Researcher: The target is the SMP-30/Gluconolactonase/LRE-like region domain-containing protein from Amphimedon queenslandica.

Target sequence: MSTDGKGNILVADYNNNRVQIFKEDGTFVQVIQCDGKATDVAVDNEGKIHVTIQSQHHVQVFSSDGKTHLDTYNNPAGNFNTPNGIAIDDEGYIFISCNNGYLHVLSPDRKEVKLISGLSNLWGVALDKDGYIYVAEYGNNL

Starting minibinder: REYPVERFIVVEEKTVNVDGNEYFALIFRSESGKKKLALFASPDGTVFSAAFFFDGELVFRVRLSPNTSIPDAFRELLREFRLRQ

Structure prediction before any mutation:
């Protein structure tokens, strides 16, 4: 669940390959059709909507109104597998947590500036105002 | 730029019975062991409540909307933690 700064709530709907957009009062606004299992959604500093697509191992980017598919990206290093979570900070850095235990940090221009490994089955990522990154791990972790 | 990461690792799954209803709890601990997150789920895997503990003591709970997923519950709990700092 994420917000777009205009009072809209964006919800990844995993089983239906879509993102649903509601107003804060619960009024339905629209659906964004995705090309696979959507796990998470974040809005960047330009208002564009980034959706992690677990089954396709990439992120889809949509216009701020959700009507236009603008871009699709993954990581050239090939470790961008089963993305489960995404967060974008106020400088535009993108944090993507993956089921394979990698946390990817991308600059606003989509270059990978850090790969954090040694984790397992990441389900979520959250950022605080001081630059700390919080991740949730689930698995048989040995 | 540095990217400090705090890991919350699942350390326990257990069944909890509340008023005759069976629920599941997922317990996460931070690496330091001082922070714990407890997510309480129905048998279908949706999370309805979450709690944050520091140094063994309950600090706060959040009530979650119906059908909240585990990733969403995690995010909401950490968002509430940030607001209390």

Modeller: Every structure and outcome here is a computed prediction, not a measurement.

Researcher: If we make Pro4Arg+Arg82Lys in the binder, do we lose affinity?

Modeller: No, predicted affinity stays about the same, and the start remains the running best. Position 4 is in the binder's first strand and 82 in its helix. Neither design docks reliably, so there are no contacts to compare.

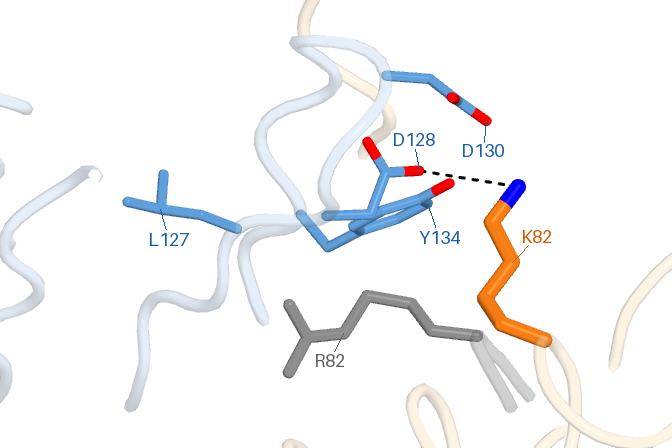
Arg82Lys, with the old side chain gray, the new one orange, and target Leu127, Asp128, Asp130 and Tyr134 blue. Throughout, dashed lines are the polar contacts of just the one model drawn; the text counts only contacts that most of the models share.

Researcher: In what direction, if any, would Tyr3Asn+Arg75Lys move binding?

Modeller: Downward, in the prediction. A loop loses an aromatic ring while the helix keeps its positive charge, but the placement is too uncertain to say why this hurts.

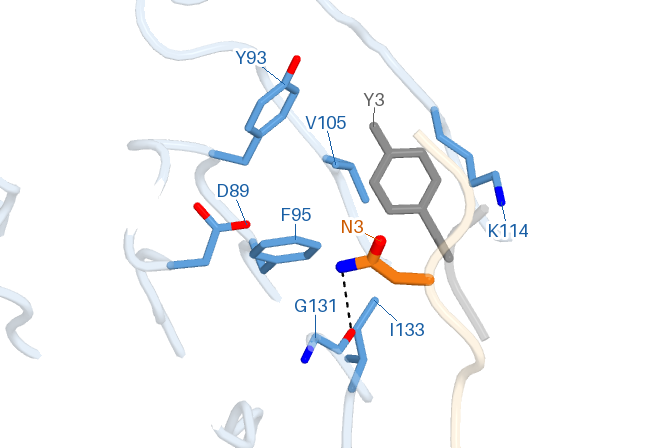
Tyr3Asn, with target Tyr93, Phe95, Val105 and Ile133.

Researcher: Judge the Arg7Phe+Phe8Tyr variant: does binding drop?

Modeller: Yes, predicted binding drops. The first strand trades a charge for a ring and gains a hydroxyl, still without a dependable pose.

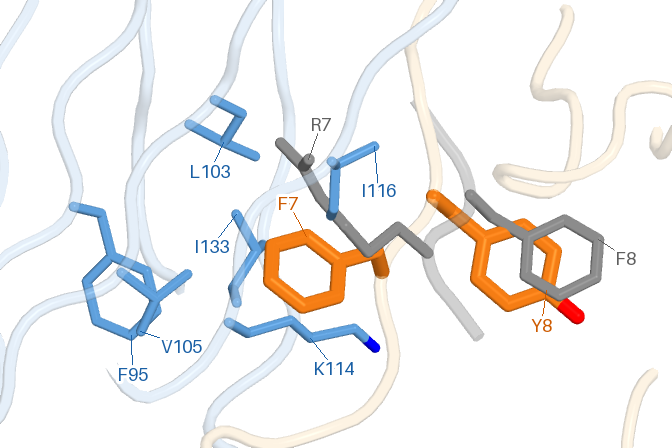
Arg7Phe+Phe8Tyr, with the old binder laid onto the new pose by target Phe95, Leu103 and Ile116.

Researcher: Does binding rise after Arg7His+Phe74Tyr?

Modeller: No, it is predicted to fall. The strand residue becomes shorter and mostly neutral, and the helix ring more polar. No trustworthy contacts explain the loss.

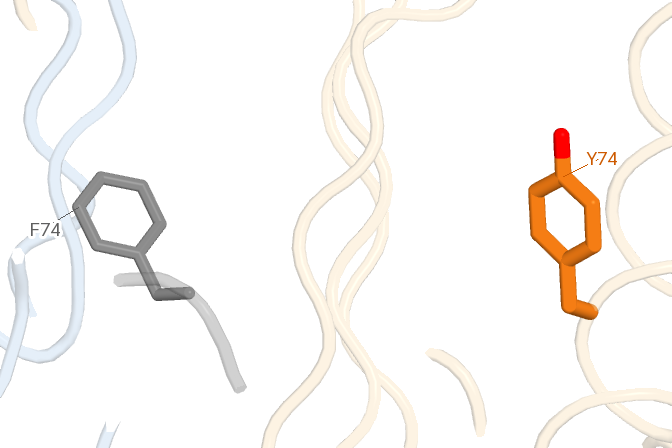
Phe74Tyr, with the old binder laid onto the new pose and no target residue close enough to draw.

Researcher: If we make Arg1Leu+Glu6Asn+Phe8Arg, do we lose affinity?

Modeller: Yes, predicted affinity falls. This reshuffles charged and nonpolar groups at the binder's tip and first strand, but how it docks remains unclear.

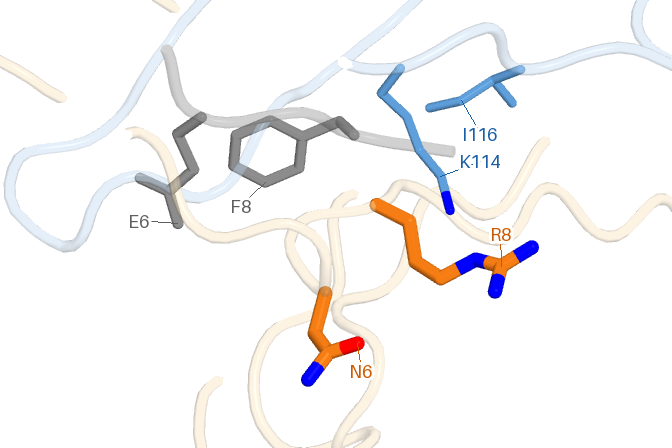
Glu6Asn+Phe8Arg, with the old binder laid onto the new pose by target Lys114 and Ile116.

Researcher: Which way, if any, would Tyr3Lys+Glu6Asp+Phe74Met move binding?

Modeller: Downward, as modelled, so we keep the start. The loop and helix each lose a ring and a strand acid shortens. Without a settled pose, the cause stays open.

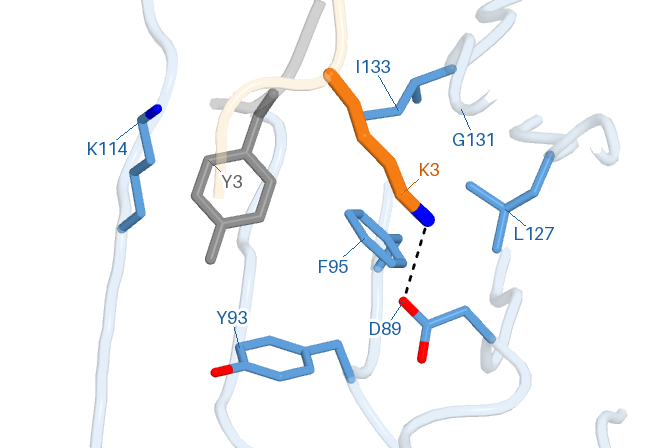
Tyr3Lys, with target Asp89, Tyr93, Phe95 and Lys114.

Researcher: Judge Asp72Gly+Arg75Lys: does binding drop?

Modeller: No, predicted binding climbs sharply, making this the running best. The binder now has a well-defined pose. In its helix, Gly72 makes a backbone hydrogen bond with target Met1. Lys75 forms a salt bridge with target Asp40, hydrogen bonds to target Ser2 and the backbone of Val41 and Ile86, and rests against target Val125 and Ala126.

Lysine's compact charged tip plausibly suits this oxygen-rich site, and removing the binder's Asp72 may relieve crowding or repulsion. Arg75Lys did not suffice alongside Tyr3Asn, so the credit belongs to the pair.

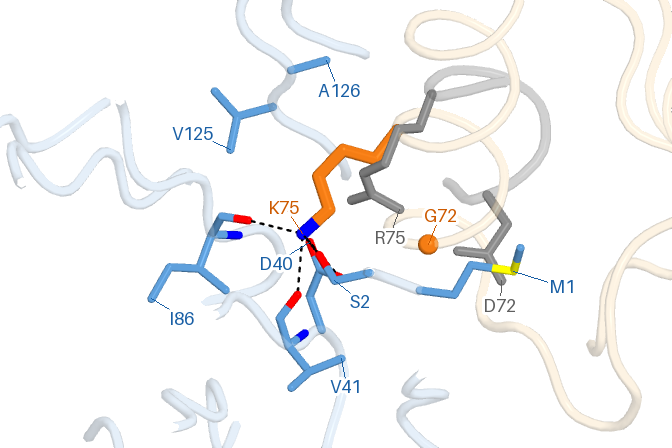
Asp72Gly+Arg75Lys, with target Met1, Ser2, Asp40, Val41 and Ile86.

Researcher: Determine whether binding rises after Pro4Glu+Lys75Gln.

Modeller: No, predicted binding falls steeply. Glu4 keeps proline's contacts with target Tyr132 and Ile133. Gln75 hydrogen bonds to target Asp40 but, being neutral, cannot form the salt bridge. The bonds to target Ser2, Val41 and Met1 also go. The missing positive charge is a likely cause, though this step does not isolate it.

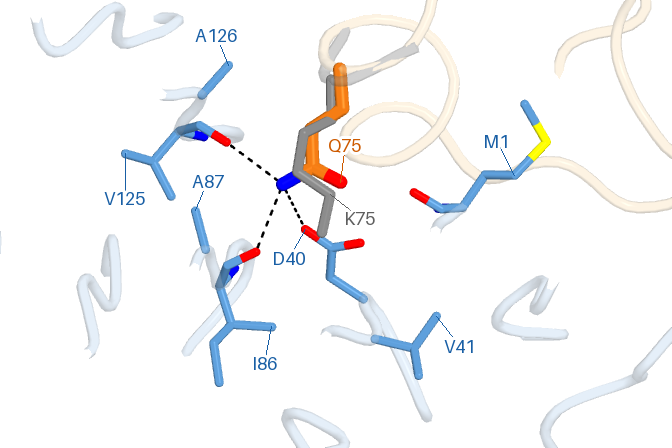
Lys75Gln, with target Asp40, Val41, Ile86 and Val125.

Researcher: If we make Pro4Arg+Arg82Asp, do we lose affinity?

Modeller: No, we gain predicted affinity, and both mutations join the running best. Arg4, like proline, lies against target Tyr132 and pairs with the backbone of target Ile133. On the helix, Arg82 only leaned on target Asp128, whereas Asp82 adds a salt bridge and hydrogen bonds with target Lys129. That pairing may outweigh the cost of sitting near the like-charged Asp128, though Arg4 could contribute too.

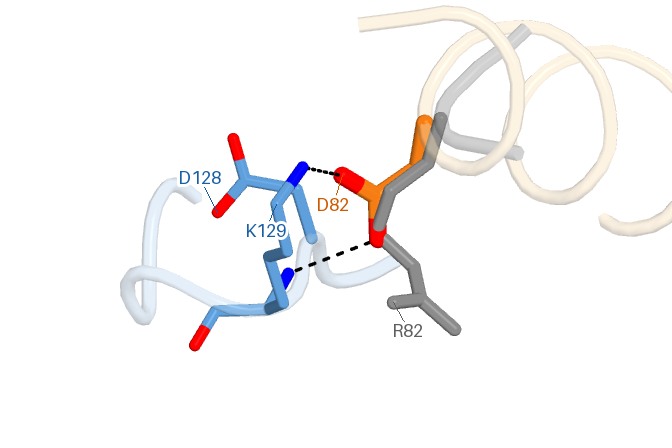
Arg82Asp, with target Asp128 and Lys129.

Researcher: In what direction, if any, would Glu6Ile+Gly72Val move binding?

Modeller: Far downward, by prediction. Ile6 keeps the strand's backbone bonds and touches target Tyr132 as well as Tyr134. Val72 presses against target Met1 in place of glycine's hydrogen bond. Despite some new packing elsewhere, the binder loses touch with target Asp13, Asn15 and Phe22. A branched side chain at 72 may keep the helix from seating closely.

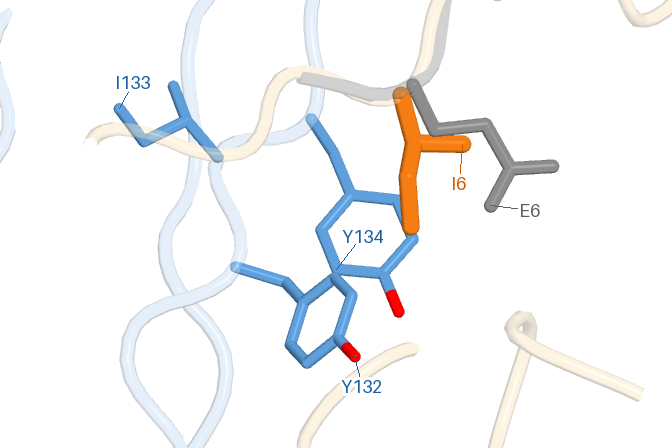
Glu6Ile, with target Tyr132, Ile133 and Tyr134.

Researcher: Judge the Thr68Val+Pro71Asn variant: does binding drop?

Modeller: Yes, modelled binding drops. Loop position 68 touches target Met1 either way. In the helix, Pro71 nestled against target Thr39, Asp40, Asn84 and Trp123. Asn71 adds hydrogen bonds but leaves the tryptophan, and contacts with target Asp13, Asn15 and Phe22 disappear. Those new bonds may not make up for proline's rigidity and nonpolar surface.

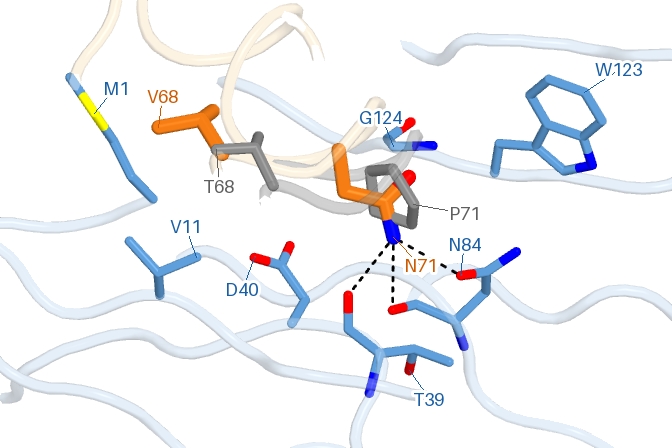
Thr68Val+Pro71Asn, with target Met1, Thr39, Asn84 and Trp123.

Researcher: Does binding rise after Phe8Asn+Val10Tyr+Leu64Tyr?

Modeller: No, predicted binding falls a long way, and the pose becomes unreliable. Binder Phe8 and Val10 had covered target Tyr134 and Tyr138 while bonding to the target's backbone, and loop residue Leu64 only grazed target Met1. Disturbed strand pairing is plausible, but no single mutation can be blamed.

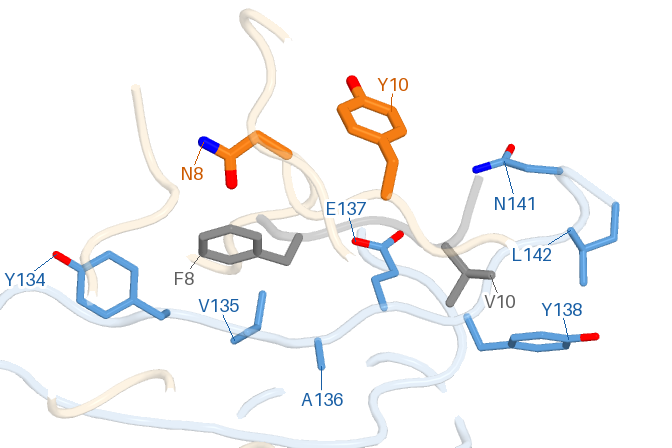
Phe8Asn+Val10Tyr, laid onto the earlier design's pose by target Tyr134, Glu137 and Tyr138.

Researcher: If we make Glu6Ile+Ser69Thr+Leu78Ile, do we lose affinity?

Modeller: No, predicted affinity improves, and all three enter the running best. Glu6 lay against target Tyr134, while Ile6 spans both that ring and target Tyr132, and its branched shape suits a strand. In the loop, Thr69 keeps serine's bond to the backbone of target Thr39 and adds packing there and on target Ala12. In the helix, Ile78 meets target Ala126 and Tyr134 as leucine did.

Binder Val5 also reaches target Ile116, while Ser65 and Pro71 leave target Phe22 and Thr39 respectively. Better nonpolar packing may explain the gain. Since Ile6 is tolerated here, Gly72Val looks the likelier cause of their earlier joint loss.

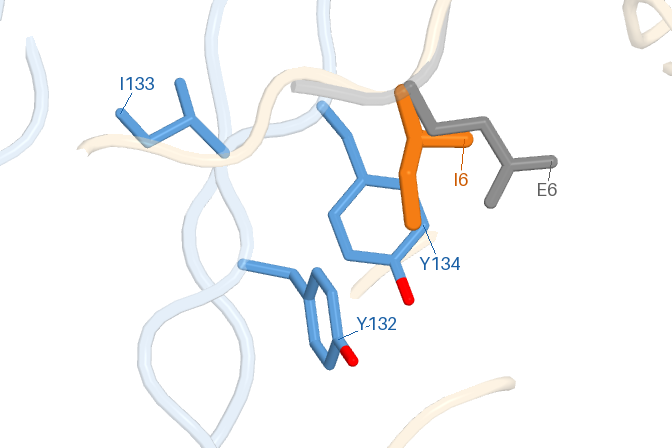
Glu6Ile, beside target Tyr132, Ile133 and Tyr134.

Researcher: Which way, if any, would Tyr3Phe+Ile70His move binding?

Modeller: Sharply downward in the prediction, with no clear docking left. Binder Tyr3 had sat against target Phe95, Val105, Lys114, Ile116 and Ile133, and Ile70, in the helix, against target Trp123. Losing the hydroxyl or putting a polar ring by the tryptophan could be responsible, and the step cannot separate them.

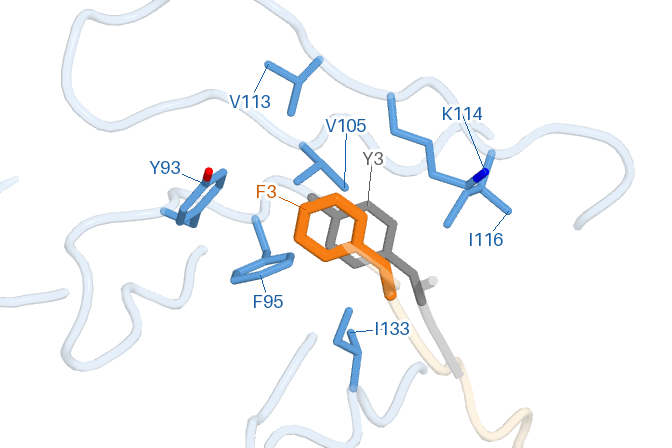
Tyr3Phe, with target Phe95, Val105, Lys114, Ile116 and Ile133.

Researcher: Judge Arg4Met+Val10Tyr: does binding drop?

Modeller: Yes, predicted binding drops heavily, although both strand positions keep their backbone bonds. Met4 loses the hydrogen bond that Arg4 makes to target Tyr132 in the running best. Tyr10 reaches target Trp123, but binder Glu13 loses target Tyr138 and binder Tyr3 loses target Ile116. The larger ring may displace more useful contacts than it adds.

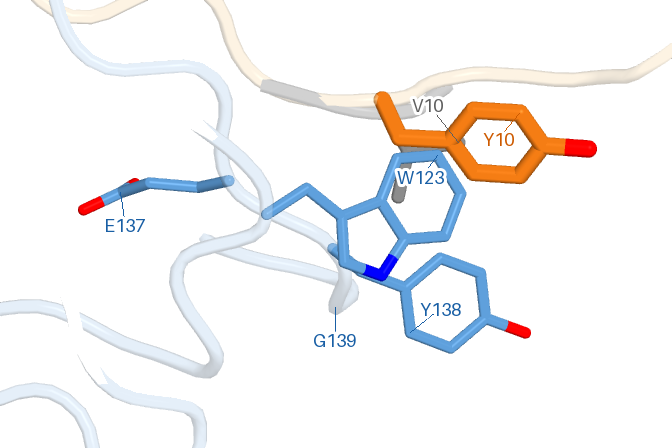
Val10Tyr, with target Trp123, Glu137 and Tyr138.

Researcher: Determine whether binding rises after Phe8Ile+Phe28Ile+Ser65Asp.

Modeller: No, computed binding falls greatly. Ile8 retains phenylalanine's partners, but Ile28, in the second strand, no longer reaches target Ala136. Loop residue Ser65 only brushed the target, and Asp65 has no lasting contact. Binder Glu13 also loses its bond to target Tyr138. Smaller side chains may leave the interface underfilled, despite new contacts elsewhere.

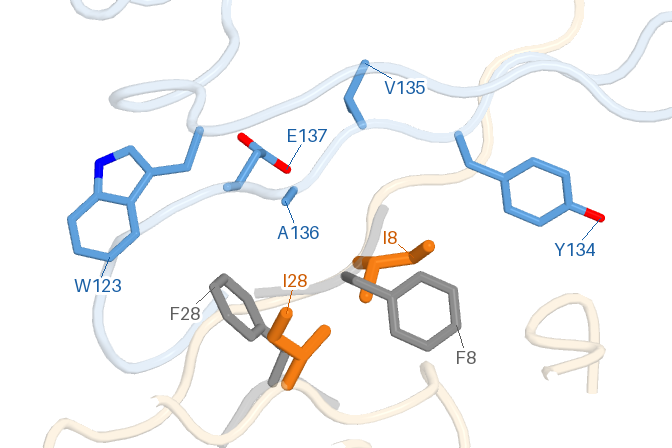
Phe8Ile+Phe28Ile, with target Trp123, Tyr134 and Ala136.

Researcher: If we make Phe8Tyr+Glu13Tyr+Ile78Thr, do we lose affinity?

Modeller: Yes, predicted affinity falls steeply. In the first strand, Tyr13 gives up glutamate's hydrogen bond and packing with target Tyr138. Binder loops also lose target Asp13, Asn15 and Gln20. Tyr8 and Thr78 keep their partners, but each adds a hydroxyl to a side chain lying against target Tyr134, which may be costly to bury.

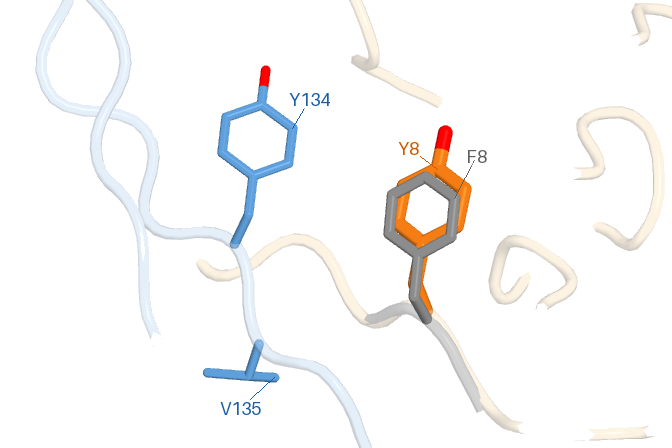
Phe8Tyr, with target Tyr134 and Val135.

Researcher: Which design comes out best overall?

Modeller: The one carrying Pro4Arg+Glu6Ile+Ser69Thr+Asp72Gly+Arg75Lys+Leu78Ile+Arg82Asp. It has a confidently modelled interface and far better predicted binding than the start.

Final sequence: REYRVIRFIVVEEKTVNVDGNEYFALIFRSESGKKKLALFASPDGTVFSAAFFFDGELVFRVRLSPNTTIPGAFKELIREFDLRQ

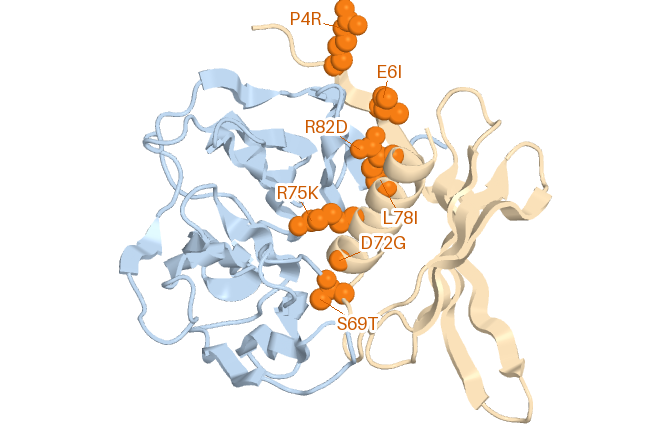
The final complex, with the target pale blue, the binder pale orange and side chains that differ from the start as orange spheres.

Researcher: What does this target want from a binder?

Modeller: The predictions favor a strand whose positions 4, 6, 8 and 10 pair with the backbone of target Ile133, Val135 and Glu137. Binder Arg4 hydrogen bonds to target Tyr132, while nonpolar Ile6, Phe8 and Val10 cover the target's tyrosines. At either end, binder Tyr3 occupies a largely nonpolar patch and Glu13 bonds to target Tyr138.

On the helix, they favor lysine at 75 for target Asp40, an acid at 82 for target Lys129, and glycine at 72. Nonpolar binder Ile70, Pro71, Phe74 and Ile78 cover the surface around target Trp123, Ala126 and Tyr134, supported by binder Phe28 and Thr69.

They disfavor variants that neutralize position 75, add bulk at 72 or 10, shrink 28, or make 8, 70, 71 or 78 more polar. Because every mutation came with others, these preferences for individual positions remain inferences.